An antibody Fv against a bacterial thioredoxin domain-containing protein

Our starting design is an antibody Fv that sits with both chains against its target, a thioredoxin domain-containing protein from Pseudomonadota. Every structure and binding outcome here is a computer prediction, and none has been measured.

Here is the target: MLAAALCSAALLAACSHHDAPWQLTDVSGHLPDLDFTLTGDDGKPVTGDAFRGDTTLVYFGYTHCPDVCPETMARLMQVLGKLGPDAQRVRILFVTVDPARDTPQALHDYVGAFDAQHARGLTGSDAQIKGLAQRYRVAYQMEKRDPNGNYDVTHSSAVYIFDAQGHARLLATDQNTPDQIAQDLRRIIEVRS

And here is the starting design: VH: QVQLVQSGPEVKKPGASVKVSCKASGYTFTDPIISWVRQAPGQGLEWLGWISLDDGVPNYAQKFQGRVTMTTDTSTSTASMELRSLRSDDTAVYYCAREPSGYYDPDDEDDDDDEFPWGQGTLVTVSS VL: DIQMTQSPVSLSASVGDRVTITCRASQSIEGYYNWYQQKPGRAPKLLIYYNSRFHTGGPSRFSGRGSETEFSLTISSLQPEDFATYYCQQSLILPDTFGQGTKLEIK

In silico complex, binder last:
């Protein structure tokens, strides 16, 4: 009688924990699995499968982005700091929306200035970048060149978060704090499923 | 000039299936995603799913999961959508559409202006 | 799924008027919204892609703006060809979801 009641209470507590609300936008079941073929910042081919086993954060940006991309990367560095040892289970993919200017070497130098251990730059053909952006609803548009040939790219600011099995789980925006992102990432890392 | 041309209207009975085709012309069928959207008479727009040309992998709205199959044939530049187990509330105009993407080269104003066309629509009528 | 609630359902206006159509999302979608124009018997046409006017051939009199959950389409000076039904759409997550439409009619 008493042992059965204790077992029931433990089961109810586990169910309550499972239902805790996310701080980030929950996209589970609403976006495709992490899947791509691109060129890494070492110049070698890389696929989405290479990141199974880790929690993967995917951000679409470009190295000539004046403000929002450096700000986003800096915010992700704060998240890694808050995760402590759990950060070793995290990978950050910086996918260029401007492959014409973002060579593998340019991306390598750019992401390495933020975090050479967790961050990796990805580039590819125009078709590969367009396809991946469409897959995750990332909008981008090259703006008109100035007289010196420089241009900006308008693009989405979201960070897409995939679990160790490559399932899309969460989306972070500029409205989410480093604390909110770190809190939810710990939950994703702990689930292991 | 980019165009999507769909197959003609269909009349079906409840329980049957319908297959709507969508043929691309005026561009290479290498753009990665075709979406399917329907519109019941006098109603708004409802997304059924899309299919990626890169890997042929579809993504379906949960409402249609198990009833819809989307395929592509790059050799004929044709996307197809099959809806099974038809009901009267499946009566609608079915559209294929090029998924929007952002690429525009200001130096080449003639070639890289992407229109994001929809097909002309295919009326599917389901009645007993 | 993200629900999109569009208002007004219909609107009468004259050539030269400034009109605004509003859409509300059931959760924050940031800039992940589109606007479409549809004329009777025709397929929808994309006007606004991702919170900005893309180079889609659309006229500069159409502009979009929005915040976390509330978005608007403004036509700064109505032309005869603008009388149509307008739909908002969220593109943050699948499935795509649309507002129920706003029919814009000539007065």
């Amino acid at each position: 009688m008493l042992a059965a009641a204790l077992c029931s209470a433990a089961l109810l507590a586990a169910c309550s924990h499972h239902d805790a609300p996310w701080q980030l936008t929950d996209v589970s079941g609403h976006l495709p699995d992490l899947d791509f073929t691109l060129t890494g910042d070492d110049g070698k081919p890389v696929t989405g499968d290479a990141f199974r086993g880790d929690t993967t954060l995917v951000y679409f940006g470009y190295t000539h982005c004046p403000d929002v991309c450096p700000e986003t990367m800096a915010r992700l560095m704060q998240v890694l700091g808050k995760l402590g040892p759990d950060a070793q289970r995290v990978r950050i993919l910086f996918v260029t929306v401007d492959p014409a200017r973002d060579t593998p070497q340019a991306l390598h130098d750019y992401v390495g200035a933020f975090d050479a251990q967790h961050a990796r730059g990805l580039t590819g053909s125009d078709a590969q970048i367009k396809g991946l952006a469409q897959r995750y609803r990332v909008a981008y548009q090259m703006e008109k060149r100035d007289p010196n040939g420089n241009y900006d790219v308008t693009h989405s600011s979201a960070v897409y978060i995939f679990d160790a099995q490559g399932h899309a789980r969460l989306l972070a925006t500029d409205q989410n704090t480093p604390d909110q992102i770190a809190q939810d990432l710990r939950r994703i890392i702990e689930v292991r499923s | 000039q980019v165009q999507l041309v769909q197959s003609g209207p269909e009349v079906k009975k409840p329980g049957a299936s319908v297959k709507v085709s969508c043929k691309a012309s005026g561009y290479t069928f290498t753009d990665p995603i075709i979406s399917w959207v329907r519109q019941a008479p006098g109603q708004g727009l409802e997304w059924l799913g899309w299919i990626s040309l890169d890997d042929g992998v579809p993504n379906y709205a949960q409402k249609f999961q198990g009833r819809v199959t989307m395929t592509t044939d790059t050799s004929t530049s044709t996307a197809s959508m099959e809806l099974r187990s038809l009901r009267s509330d499946d009566t609608a105009v079915y559209y294929c559409a090029r998924e929007p993407s952002g690429y525009y080269d200001p130096d080449d104003e003639d070639d890289d202006d992407d229109e994001f066309p929809w097909g002309q629509g295919t009326l599917v009528t389901v009645s007993s | 799924d993200i629900q999109m609630t569009q208002s007004p359902v219909s609107l009468s206006a004259s050539v030269g008027d400034r009109v605004t159509i509003t859409c509300r999302a059931s959760q924050s979608i940031e800039g992940y919204y589109n606007w479409y124009q549809q004329k009777p018997g025709r397929a929808p046409k994309l006007l606004i892609y991702y919170n900005s006017r893309f180079h889609t051939g659309g006229p500069s009199r159409f502009s979009g703006r929005g915040s976390e959950t509330e978005f608007s389409l403004t036509i700064s000076s109505l032309q005869p060809e603008d009388f149509a039904t307008y739909y908002c759409q969220q593109s943050l997550i699948l499935p795509d979801t649309f507002g129920q439409g706003t029919k814009l009619e000539i007065k």

Numbering runs sequentially along each chain, without an antibody scheme. HC and LC mark the binder's heavy and light chains, and residues without a prefix belong to the target.

The heavy chain covers a helix carrying Lys130 and Gln134, and its long CDR-H3 loop continues past Tyr140 to Arg145. The light chain touches loops around His30, Ser156 and Thr173. Between the chains, Arg137 forms salt bridges with HC Glu99 and LC Asp96. This is our initial working design, against which we compare the first mutant.

Swap in HC Ile33→Gln and LC Leu94→Met, and we get a weaker predicted binder. HC Gln33 still rests on Gln134. LC Met94 packs against His30 and Leu31 but loses the backbone-to-backbone hydrogen bond with His30, while HC Glu99 lets go of Gln134. Those losses may matter, though we cannot say which mutation is responsible.

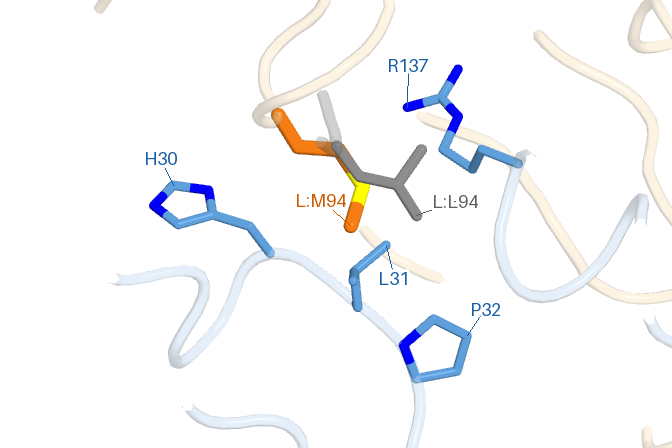
LC Leu94→Met near His30, Leu31, Pro32 and Arg137, with the old side chain gray, the new one orange and target residues blue. In every panel, a dashed line is a polar contact in that particular model; the text counts only contacts that most of the models share.

For LC Glu30→Tyr with LC Ser52→Ala, the predicted consequence is a gain in binding. The glutamate hydrogen-bonded to Thr173 but sat near the like charge of Asp174. Tyrosine removes that charge, packs against Leu171 and Thr173, and hydrogen-bonds to Thr25. LC position 52 has no steady contact either way, so the tyrosine is the likelier cause, though it is not tested alone. Both mutations enter the working design.

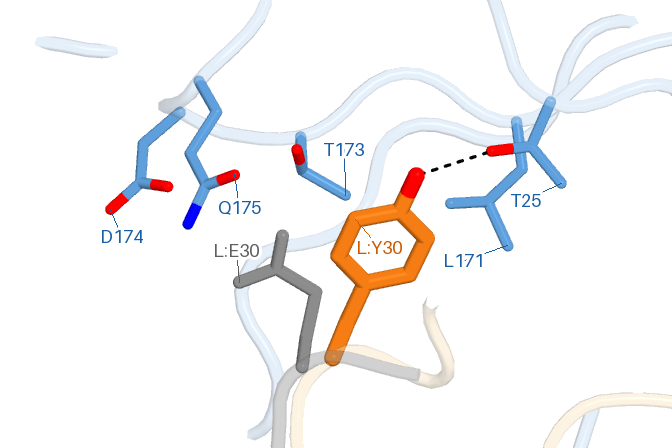
LC Glu30→Tyr with Thr25, Leu171, Thr173 and Asp174.

If we introduce HC Ser101→Pro, binding is expected to weaken. Serine only grazes Lys130 and Gln134, and proline grazes just the latter. Elsewhere, HC Pro106 leaves Glu143, and LC Phe54 leaves Tyr140 and Gln141. Proline restricts the backbone, so it may reshape CDR-H3. We keep the serine.

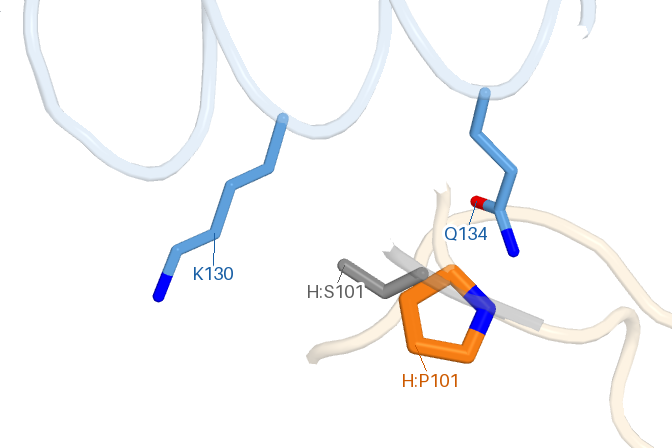
HC Ser101→Pro beside Lys130 and Gln134.

Put in HC Glu99→Asp and LC Phe54→Leu, and the modelled binder ends up far weaker. The shorter aspartate keeps the salt bridge to Arg137 but loses the backbone hydrogen bond with Gln134. In the working design, LC Phe54 lies against Ala139, Tyr140, Gln141 and Thr154, whereas leucine finds no steady contact. Either loss could be costly.

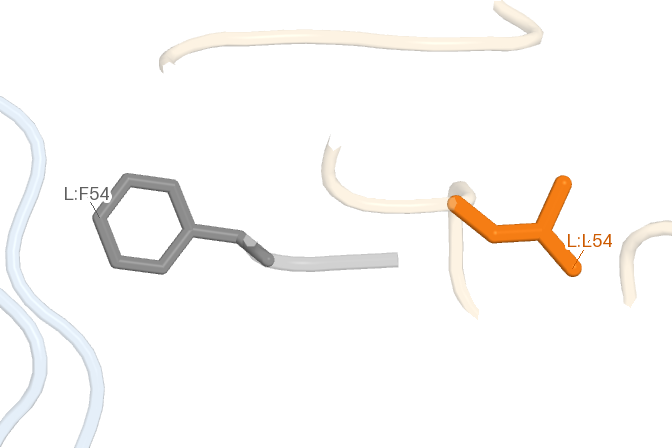
LC Phe54→Leu, with the old binder laid onto the new pose and no target residue close enough to draw.

With LC Asp96→Ala, the prediction is essentially no difference. Alanine gives up the salt bridge to Arg137, and the pose shifts, taking HC Glu99 away from Arg137 and Gln134. Meanwhile HC Ile33 moves onto Arg137 and LC Tyr30 hydrogen-bonds to Ser157, which may compensate. The working design keeps its aspartate.

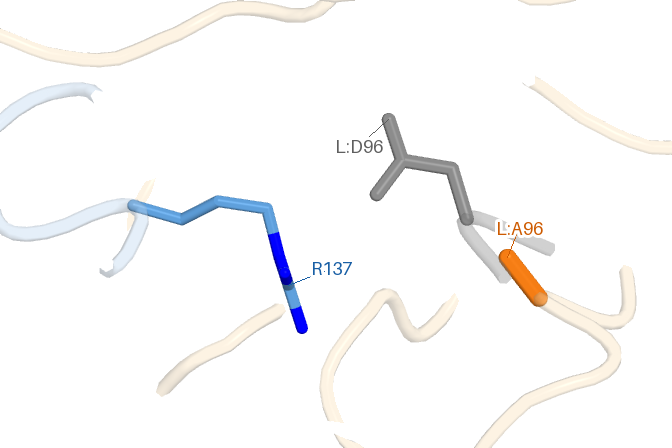
LC Asp96→Ala beside Arg137.

If HC Tyr103→Met goes in, predicted binding weakens sharply. Tyrosine packs against Lys130 and Tyr140 and pairs its backbone with Tyr140. Methionine retains only the packing on Tyr140, and LC Tyr32 also comes off Arg137. The broad, rigid ring probably steadies the loop between helix and strand better than a flexible chain can.

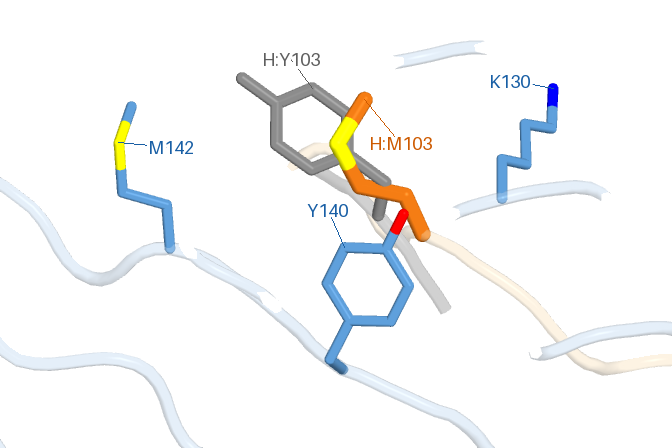
HC Tyr103→Met among Lys130, Tyr140 and Met142.

Swap in HC Ile33→Val with LC Phe54→Leu, and we have a much weaker predicted binder. Valine still touches Gln134, while leucine again loses the phenylalanine's whole patch. Two large drops now share that mutation, which suggests the ring matters, although it never changes alone.

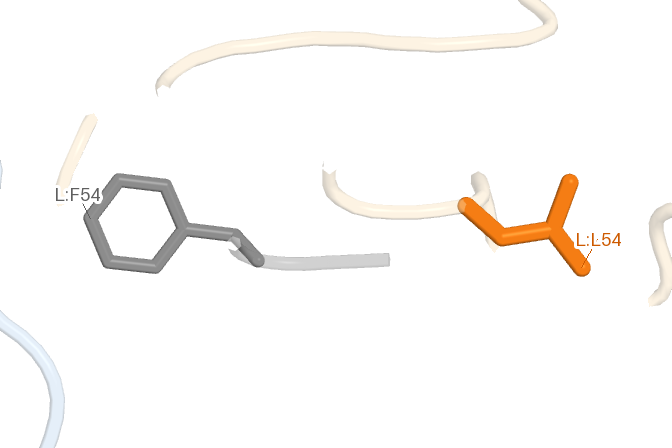
LC Phe54→Leu, the old binder overlaid on the new pose, with no target residue near enough to show.

For HC Pro106→Arg together with LC Ser91→Thr, the computed result is a gain. Proline rested against Met142, Glu143 and Lys144. Arginine adds a salt bridge to Glu143, packing against Gln141, and a backbone hydrogen bond to Met142, using an amide hydrogen that proline lacks. Threonine, with its extra methyl, packs against Arg137, which serine only brushed. Either could help, and we carry both forward.

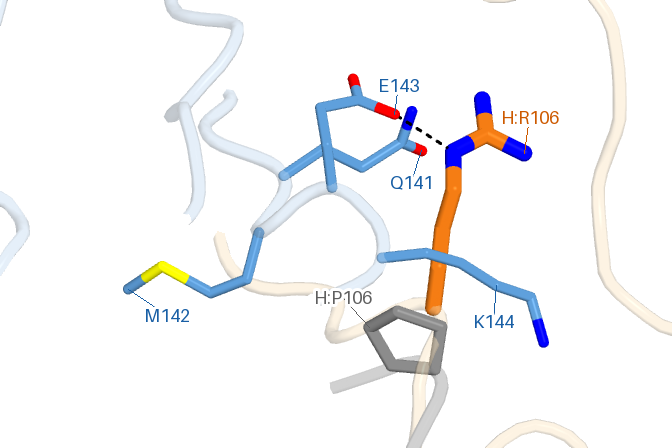
HC Pro106→Arg along Gln141, Met142, Glu143 and Lys144.

If we introduce HC Asp55→Tyr and HC Gly102→Ile, binding is predicted to fall steeply. The aspartate sat near the like charge of Asp35, and the glycine paired its backbone with Tyr140. This mutant has no reliable pose, so we have no new contacts to explain the drop. Isoleucine branches close to the backbone and might fit awkwardly, but that is a guess.

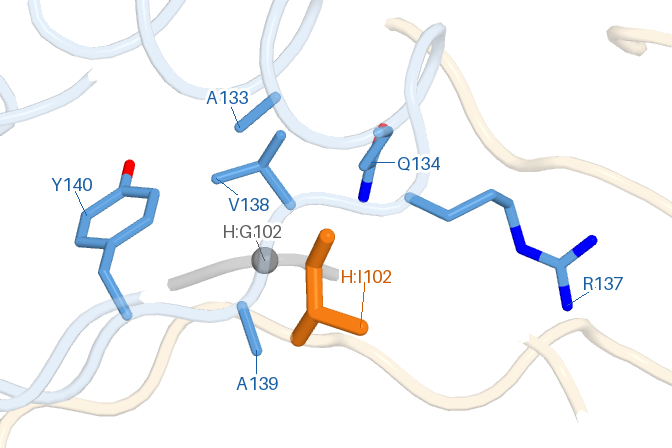
HC Gly102→Ile near Gln134, Arg137, Ala139 and Tyr140.

Bring in HC Pro100→Asp and HC Tyr104→Asn, and predicted binding stays about level. Where proline skimmed Gln134, aspartate packs against it and forms a salt bridge with Lys130. Asparagine, however, loses the tyrosine's backbone hydrogen bonds to Tyr140 and Met142, and neighbouring residues lose their pairing with that strand too. Gain and loss may cancel, and the working design stays as it is.

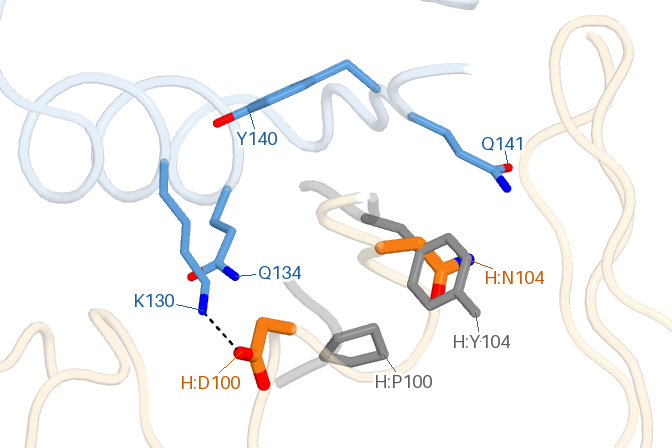
HC Pro100→Asp and HC Tyr104→Asn with Lys130, Gln134, Tyr140 and Gln141.

For HC Glu99→Asp on its own, the modelled consequence is a large loss. The Arg137 salt bridge survives, but the packing and backbone hydrogen bond with Gln134 disappear. So charge alone is not enough, and glutamate's extra methylene seems to let it serve both partners.

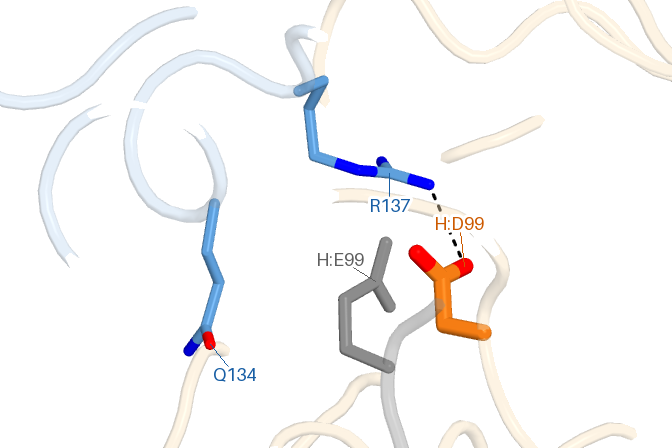
HC Glu99→Asp next to Gln134 and Arg137.

If LC Leu92→Trp is introduced, we expect weaker binding. Leucine lightly touches Thr25, Leu31 and Leu171. Tryptophan packs against Leu171, but LC Tyr30 loses its hydrogen bond to Thr25, and LC Tyr32 its bond to Tyr160. The large ring probably crowds those neighbours.

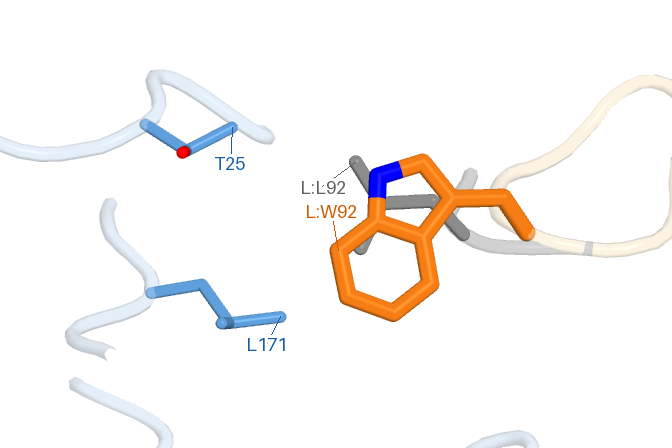
LC Leu92→Trp near Thr25 and Leu171.

Swap in HC Ile33→Val and HC Arg106→Tyr, and the binder comes out weaker in the prediction. Valine stays on Gln134. Tyrosine keeps the backbone bond to Met142 but gives up the Glu143 salt bridge and the packing against Gln141. That fits a preference for positive charge here, though the valine may also contribute.

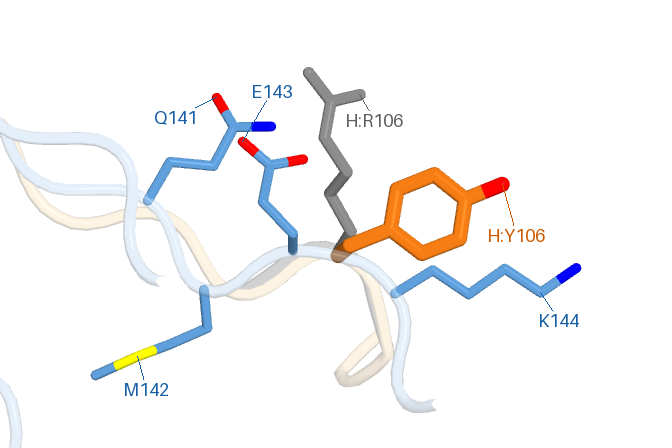
HC Arg106→Tyr beside Gln141, Met142, Glu143 and Lys144.

With HC Glu99→Val and HC Tyr103→Thr, the predicted change is a heavy loss. We remove the acid that engages Gln134 and Arg137, and the ring lying against Lys130, Tyr140 and Met142. No dependable pose emerges, so the contacts cannot settle why, but both positions have already proved sensitive to single mutations.

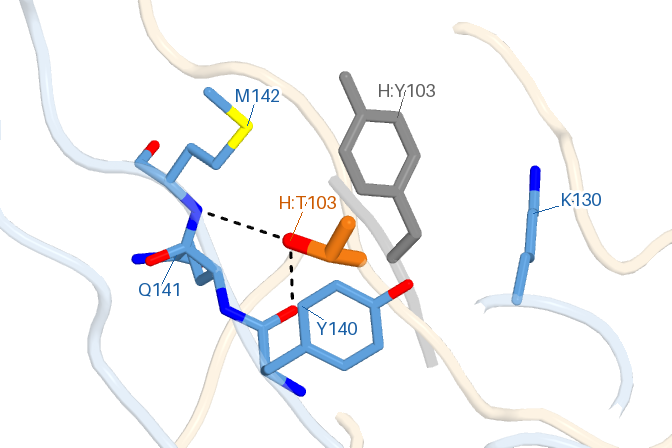
HC Tyr103→Thr with Lys130, Tyr140, Gln141 and Met142.

If we introduce HC Gly102→Tyr, predicted binding improves. Glycine offered only its backbone bond to Tyr140. Tyrosine keeps that and packs against Arg137 and Ala139, apparently filling unused space, although LC Tyr49 comes off Ala139. So there is room for a side chain here, and size alone is unlikely to explain the isoleucine mutant. The tyrosine joins the working design.

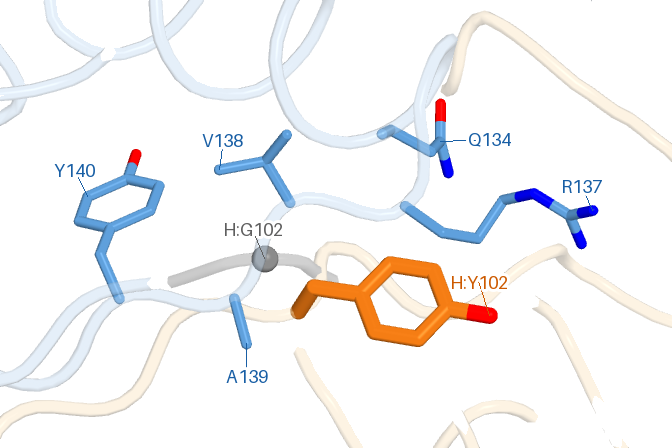
HC Gly102→Tyr among Gln134, Arg137, Ala139 and Tyr140.

Put in HC Tyr104→Ile and LC Leu92→Phe, and we get a weaker modelled binder. Isoleucine preserves the backbone bonds to Tyr140 and Met142 and the packing against Gln141. Phenylalanine presses against Thr25 and Leu171, but the bond from LC Tyr32 to Tyr160 disappears, as it did with tryptophan. HC Arg106 also loses its salt bridge. Crowding at LC position 92 is plausible, but we cannot separate the two mutations.

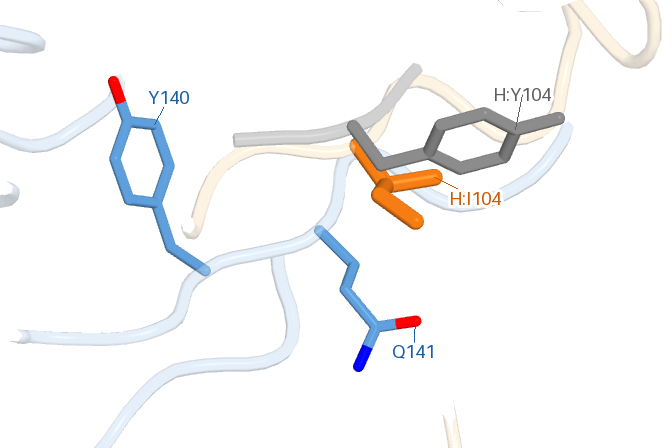
HC Tyr104→Ile alongside Tyr140 and Gln141.

Our best design, then, carries HC Gly102→Tyr, HC Pro106→Arg, LC Glu30→Tyr, LC Ser52→Ala and LC Ser91→Thr. It is predicted to bind far better than the start, with a confidently modelled interface.

Here is its sequence: VH: QVQLVQSGPEVKKPGASVKVSCKASGYTFTDPIISWVRQAPGQGLEWLGWISLDDGVPNYAQKFQGRVTMTTDTSTSTASMELRSLRSDDTAVYYCAREPSYYYDRDDEDDDDDEFPWGQGTLVTVSS VL: DIQMTQSPVSLSASVGDRVTITCRASQSIYGYYNWYQQKPGRAPKLLIYYNARFHTGGPSRFSGRGSETEFSLTISSLQPEDFATYYCQQTLILPDTFGQGTKLEIK

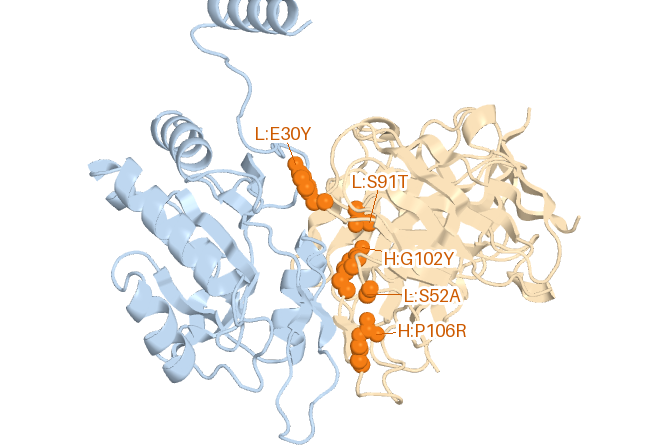
The whole final complex, with the target pale blue, the binder pale orange and side chains that differ from the start as orange spheres.

So what does this target want? The predictions favor a CDR-H3 that pairs its backbone with Tyr140 and Met142, through HC Tyr102, Tyr104 and Arg106. They favor aromatic rings at HC 102, against Arg137 and Ala139, and at HC 103, between Lys130 and the strand. They also favor glutamate at HC 99, long enough to engage both Gln134 and Arg137.

With less certainty, since these positions only changed in pairs, they favor arginine at HC 106 facing Glu143, tyrosine at LC 30 over Leu171, threonine at LC 91 and phenylalanine at LC 54. HC Asp105 and HC Asp107 meet the basic stretch of Lys144 and Arg145, and LC Leu94 pairs its backbone with His30, though none is tested alone.

The predictions argue against shortening HC Glu99, removing the ring of HC Tyr103, placing proline at HC 101, or putting a bulky aromatic at LC 92. Above all, they favor new contacts that leave the neighbouring hydrogen bonds in place.